Antibody Fv replacements at a helical face of an Undibacterium DUF1311 protein

The antibody Fv covers a mostly helical face of a DUF1311 domain-containing protein from Undibacterium, where aliphatic side chains and tyrosines lie among charged residues. All structures and binding effects described here are predicted by computation, and none is measured in a laboratory.

Target sequence: MTALLTFISGAALAATSNADCSDRKNTIDITNCMMEKLDAKEVKLRKYLAAAQKQEKQTGGNDEELIETQKIWENYMRKHCGYLYSREPGSARYTESAECQLRLYDERIKEIWLAYLTYSDSTPPVLPDPKD

Starting Fv: VH: DVQLQESGPSLVKPSQTLSLTCSVTGDKIKNDDISWIRKFPGNRLEYMGFVDDDGEISYNPSLKSRISITRDTSKNQYYLDLNSVTTEDTATYYCANDDDDYWGQGTLVTVSA VL: DIVLTQSPATLSVTPGNSVSLSCRASQSRFNFYHWYQQKSHESPRLLIKYDPDDSSGIPSRFSGSGSGTDFTLSINSVETEDFGMYFCQQDRFFKVTFGGGTKLEIK

In silico complex, binder last:
């Protein structure tokens, strides 16, 4: 009797862009895909923000100003993407708002990286370029 | 305006299936999301699930495989089935539209031997 | 799962006074929060929608505020028709949760 062992690829765990979510056939599946991406971006934002706070402390900067800018950014996202949610009836409100949030997360993570986690010389960045 | 009304039995025995109907009427009937919500004795509300305008369904995970939500768009009727009920399922059951702007009047279902 | 904790469970007030009802989320996530009112012998009704685009017929004495995990329903100058149950609700992409409710009653 021969037992067959199967390998489970971890590639399916990678977060996909909102464009990749568009291959779903219905709004609920698209929304669930987008929710997973938003959760992943929240984790990534917290990682980059924590690294930026540490860098500010170590270089004599003011990490409390960084945290204040983050609060303002969060309020902006809530108001802007919240309006997109509220103006659309039905389940489309979730996809409209999620797309807005995905864009803003990517922009914010990149801004934090550029401002706090890179150097003006050839020193490698504190964290990788977030890319998207 | 849109009106929603729940109907079904007021008394169900334990282990049976609770079956409710939500009837939707009004001048501009649209295929909107219809949600099912219940209110327990003691005033706690629980969202049970919904069906959207494309017929897609989402359930509260706590109700898992006990719940079934379906619809008949030709009759503008939406159905809730809750299997294997216990006395803990005694509640007032509501249906509501996608914005929860309109709720039915609710129907009390008592689960008792 | 996000748990919404409302406090106080019961709030006694004399008509004419102002009150604030608290709703606290167990997690700090961007979700959509709503407030519902349920008077005795009535169905719940949407009172405050996350978007400021107000529902017709809602008196201006009601307002919602909050950020992070802490959300507040304010009632300026409570009227006798305001007594009843108040529920907060969060909506995270079809995953809807209600708070335990606050009963507003005459003092």

Numbering is sequential along each chain and follows no antibody scheme. Binder residues are marked heavy or light, and all others belong to the target. Each round modifies the working design, the best so far, which is initially the starting Fv.

In round 1, after heavy Asp54 to Thr, predicted affinity is about level with the working design. This CDR-H2 aspartate only grazes target Thr27, and threonine finds no stable partner, so little seems to be at stake. The aspartate stays.

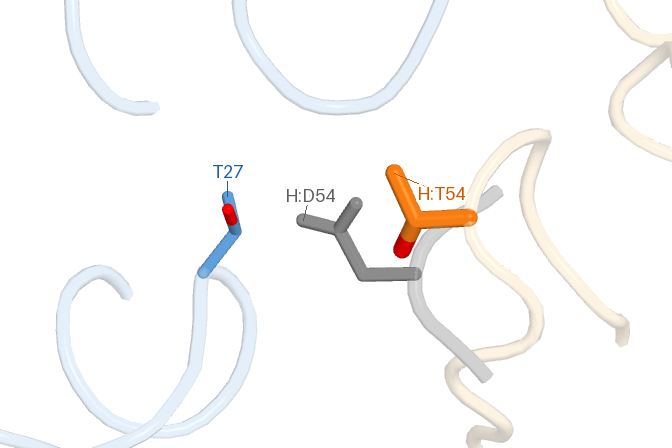
Heavy Asp54 to Thr beside target Thr27, with the old side chain gray, the new one orange and the target blue. Here and below, any dashes link polar atoms that lie close in one sampled model; the text follows the consensus of the predictions, so the two can differ.

Round 2 combines heavy Glu56 to Trp, light Arg92 to Lys and light Phe93 to Leu, and the computed effect on binding is unfavorable. Beforehand, heavy Glu56 in CDR-H2 rests against target Asn26 and Ile28. In CDR-L3, light Arg92 forms a salt bridge with target Asp39, while light Phe93 lies among Thr31, Met35, Leu38, Tyr94 and Ala98. The variant cannot be placed reliably on the target, so its contacts offer no explanation and no single replacement can be blamed. The set is dropped.

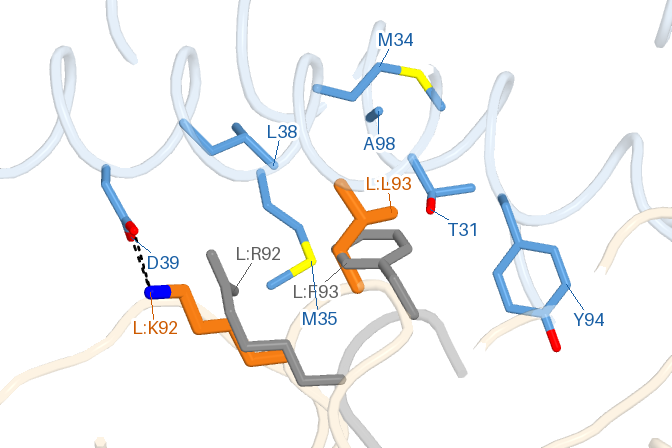
Light Arg92 to Lys and light Phe93 to Leu, with target Met35, Asp39 and Tyr94.

In round 3, light Phe30 to Ala raises predicted binding sharply. The CDR-L1 ring lies against target Met77, Arg78, Cys81 and Gln101, whereas alanine, in a shifted pose, meets Leu38 and Tyr105. Light Ser28 gains hydrogen bonds to target Glu42 and Arg46, light Phe32 moves from Tyr85 to Arg78, and light Asp91 loses its hydrogen bonds to Tyr85 and Tyr94. Removing bulk probably lets the loop settle more favorably against the helices. The alanine enters the working design.

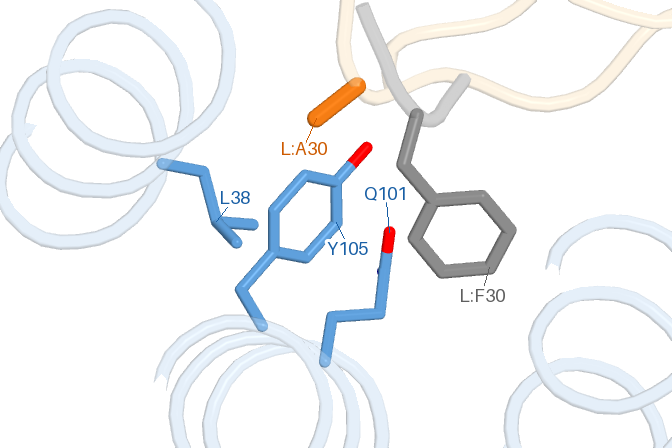
Light Phe30 to Ala near target Leu38, Gln101 and Tyr105, with the old binder laid onto the new pose.

In round 4, the light Asp91 to Leu variant is expected to bind more weakly overall. Neither side chain holds a lasting target contact from this CDR-L3 position. Nearby, light Phe93 trades target Tyr85 for Leu38 and Ala98, and light Ser67 in the framework loses its hydrogen bond to Glu74. The cost appears indirect, and the aspartate is retained.

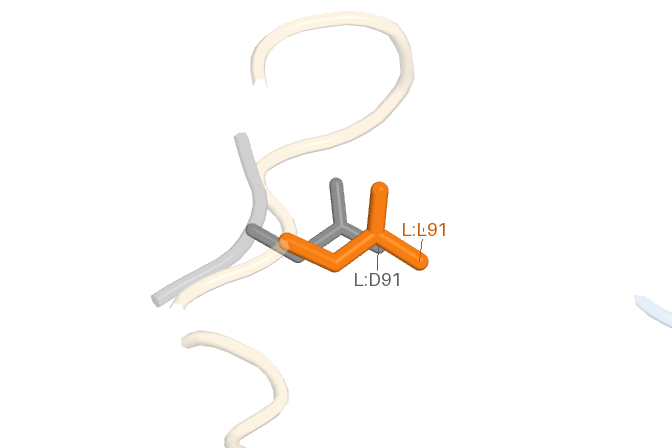
Light Asp91 to Leu, with no target residue close enough to draw.

In round 5, introducing heavy Asp99 to Trp loosens the modelled grip on the target. The CDR-H3 aspartate hydrogen-bonds to target Tyr85, while tryptophan leans on Tyr85 and Ser86 without that bond. Light Phe32 also loses contact with Gln101. The added surface apparently fails to repay these losses, and the replacement is discarded.

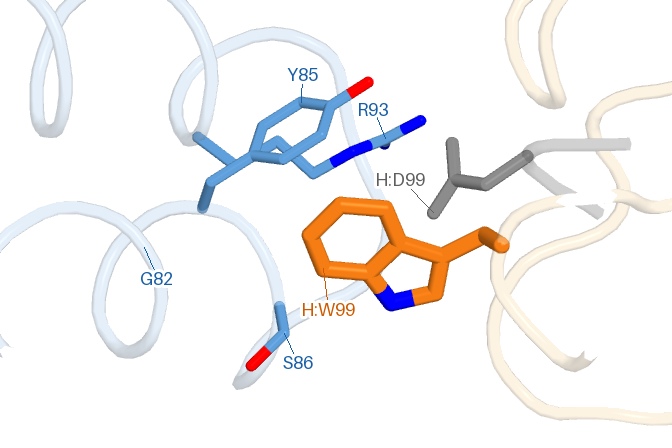
Heavy Asp99 to Trp among target Gly82, Tyr85, Ser86 and Arg93.

The round 6 variant, with heavy Asp52 to Tyr, heavy Asp53 to His and light Phe94 to Thr, is predicted to bind worse. In CDR-H2, heavy position 52 exchanges a hydrogen bond to target Tyr94 for packing against Thr27, Ile28 and Ser91, while heavy position 53 remains peripheral. Light Phe94 in CDR-L3 covers target Ile28, Thr31 and Tyr94, but threonine only brushes Asn32. Either the lost bond or the lost nonpolar cover could matter. None of the three is kept.

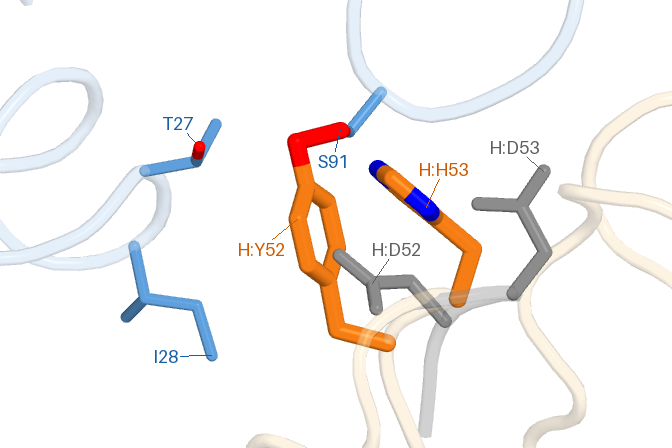
Heavy Asp52 to Tyr and heavy Asp53 to His near target Thr27, Ile28 and Ser91, with the old binder laid onto the new pose.

In round 7, after light Asn31 to Tyr, the binder shows a large loss in predicted affinity. The CDR-L1 asparagine hydrogen-bonds through its backbone to target Arg78, whereas tyrosine merely skims Arg78 and Gln101. Light Ser28, light Ala30 and light Phe32 lose their respective contacts with Arg46, Leu38 and Arg78, suggesting that the large ring unseats the loop. The working design stands.

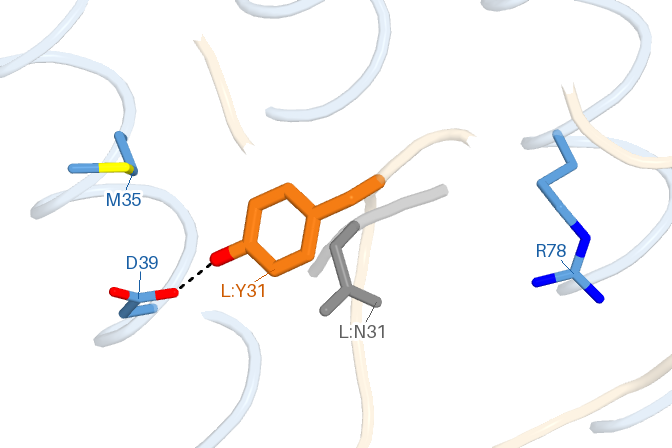
Light Asn31 to Tyr with target Met35, Asp39 and Arg78.

In round 8, light Phe94 to Asn greatly lowers computed binding. A hydrogen bond to target Asn32 replaces the ring's contacts with Ile28, Thr31 and Tyr94, and the pose shifts. The heavy chain gains contacts, but light Ser28 loses its bonds to Glu42 and Arg46. A small polar amide seems a poor match for this largely nonpolar patch, and it is not adopted.

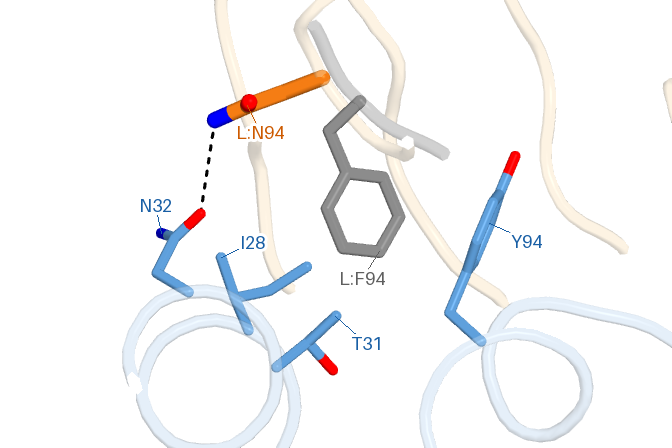
Light Phe94 to Asn beside target Ile28, Thr31, Asn32 and Tyr94.

In round 9, the light Asn31 to Ala variant is predicted to bind more strongly. Both residues make the same backbone hydrogen bond to target Arg78, so the contacts do not explain the gain. Taken with the tyrosine result, it suggests that a small side chain suits this position. The alanine is carried forward.

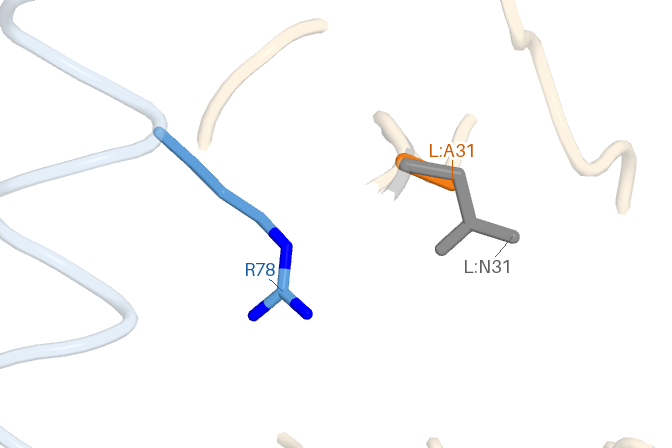
Light Asn31 to Ala beside target Arg78.

In round 10, adding light Tyr33 to Arg markedly weakens the modelled hold on the target. The CDR-L1 tyrosine rests against target Arg78, and arginine instead brings a second positive charge close to it. Repulsion is the likely cause, although heavy Asp99 also loses its contacts with Tyr85. The tyrosine stays.

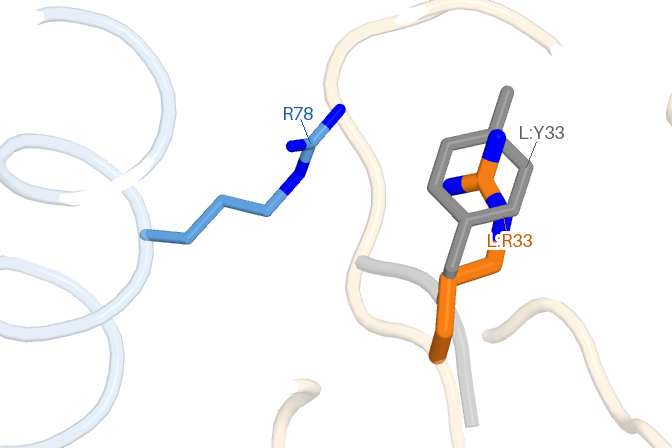
Light Tyr33 to Arg beside target Arg78.

The round 11 variant, with heavy Ile57 to Ala, heavy Ser58 to Ala and light Asp91 to Leu, is expected to bind worse. Both CDR-H2 positions make only glancing contact with target Ile28 before and after, and light position 91 still lacks a stable partner. Light Phe93 again trades Tyr85 for Leu38 and Ala98. The resemblance to round 4 suggests that the leucine contributes, though the alanines are untested alone. All three are set aside.

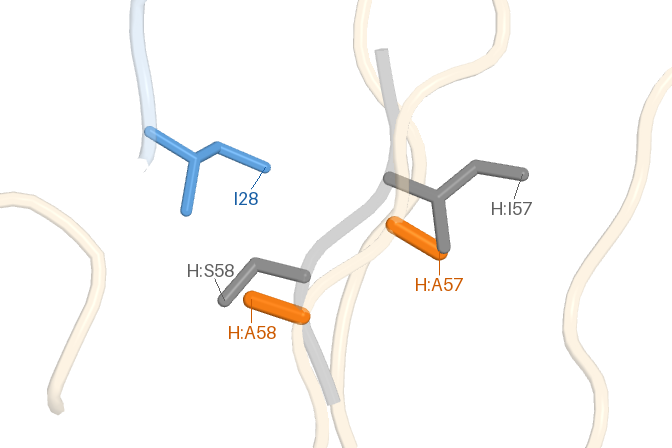
Heavy Ile57 to Ala and heavy Ser58 to Ala near target Ile28.

In round 12, after heavy Asp99 to Glu, predicted affinity is essentially unchanged. In the current working design, the aspartate lies against target Tyr85, hydrogen-bonds to it and forms a salt bridge with Arg93. Glutamate keeps all but the hydrogen bond. Since tryptophan fares worse, negative charge may matter more than that bond. The aspartate remains.

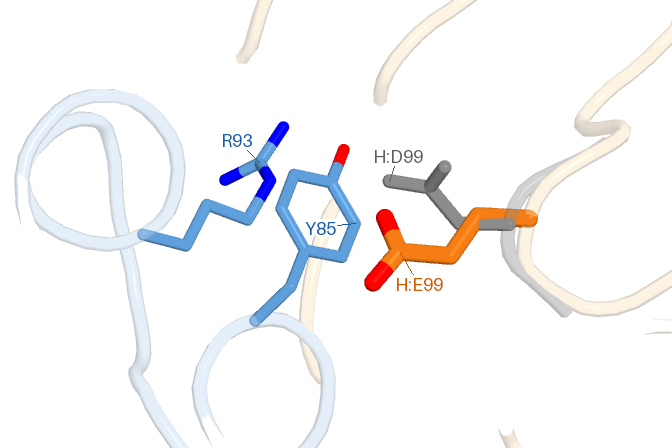
Heavy Asp99 to Glu with target Tyr85 and Arg93.

In round 13, heavy Glu56 to Asp, light Phe93 to Leu and light Phe94 to Ile together raise predicted binding. Heavy Asp56 keeps the contacts with target Asn26 and Ile28. Light Leu93 retains Thr31, Met35, Tyr85 and Ser97 while exchanging Tyr94 for Ala98, and light Ile94 adds Asn32 to Ile28, Thr31 and Tyr94. Elsewhere, heavy Phe50 gains contact with Ile28, heavy Asp53 with Gly90 and light Arg29 with Asp39. Branched aliphatic side chains may preserve nonpolar cover while allowing a closer fit, but no replacement can be credited alone. All three are kept.

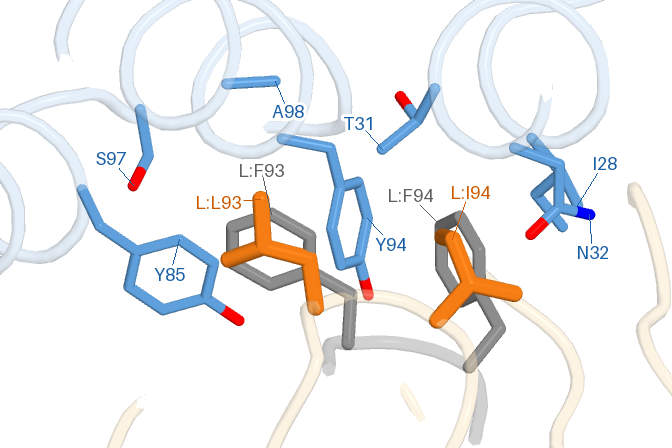
Light Phe93 to Leu and light Phe94 to Ile among target Ile28, Thr31, Tyr85 and Tyr94.

In round 14, the light Phe32 to Val variant is predicted to bind far more weakly. The CDR-L1 ring spans target Arg78, Cys81, Gly82 and Gln101, whereas valine, presumably too short, makes no lasting contact. Light Tyr33 also parts from Arg78, and light Ser28 from Arg46. The phenylalanine is retained.

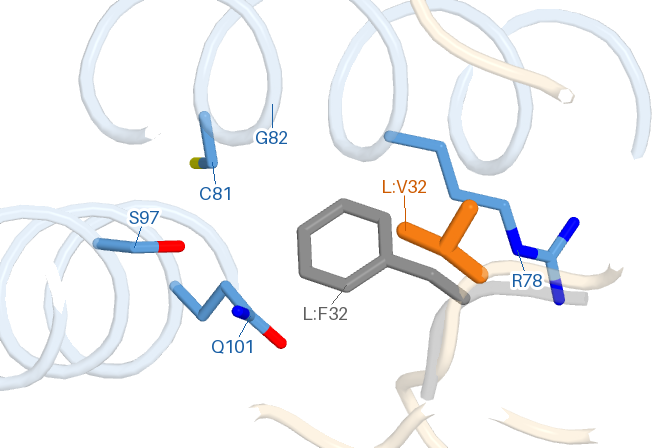
Light Phe32 to Val with target Arg78, Cys81, Gly82 and Gln101.

The best design comes from round 13 and is predicted to bind far better than the start, with a confidently modelled interface. It carries heavy Glu56 to Asp and, in the light chain, Phe30 to Ala, Asn31 to Ala, Phe93 to Leu and Phe94 to Ile.

Final Fv: VH: DVQLQESGPSLVKPSQTLSLTCSVTGDKIKNDDISWIRKFPGNRLEYMGFVDDDGDISYNPSLKSRISITRDTSKNQYYLDLNSVTTEDTATYYCANDDDDYWGQGTLVTVSA VL: DIVLTQSPATLSVTPGNSVSLSCRASQSRAAFYHWYQQKSHESPRLLIKYDPDDSSGIPSRFSGSGSGTDFTLSINSVETEDFGMYFCQQDRLIKVTFGGGTKLEIK

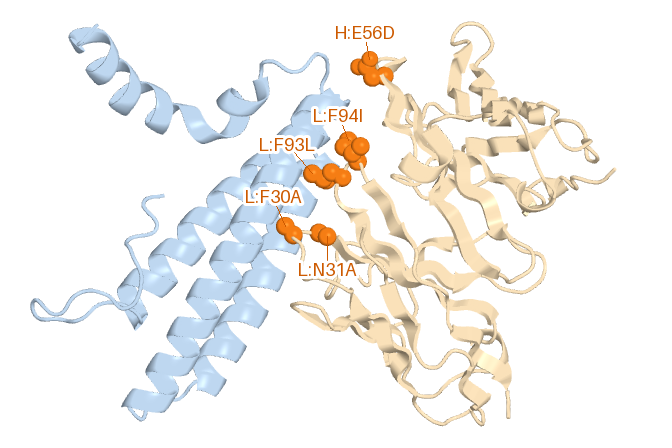
The final complex, with the target pale blue, the binder pale orange and side chains that differ from the start as orange spheres.

Against this target, the predictions favor small residues at light positions 30 and 31, followed by aromatic rings at light 32 and 33 against target Arg78, with light Ser28 bonding to Glu42 and Arg46. They favor nonpolar side chains at light 93 and 94 over the patch around target Ile28, Met35 and Tyr94, and an acid at heavy 99 beside Tyr85 and Arg93. They disfavor bulky rings at light 30, light 31 and heavy 99, a short side chain at light 32, positive charge at light 33, leucine at light 91 and a small polar residue at light 94.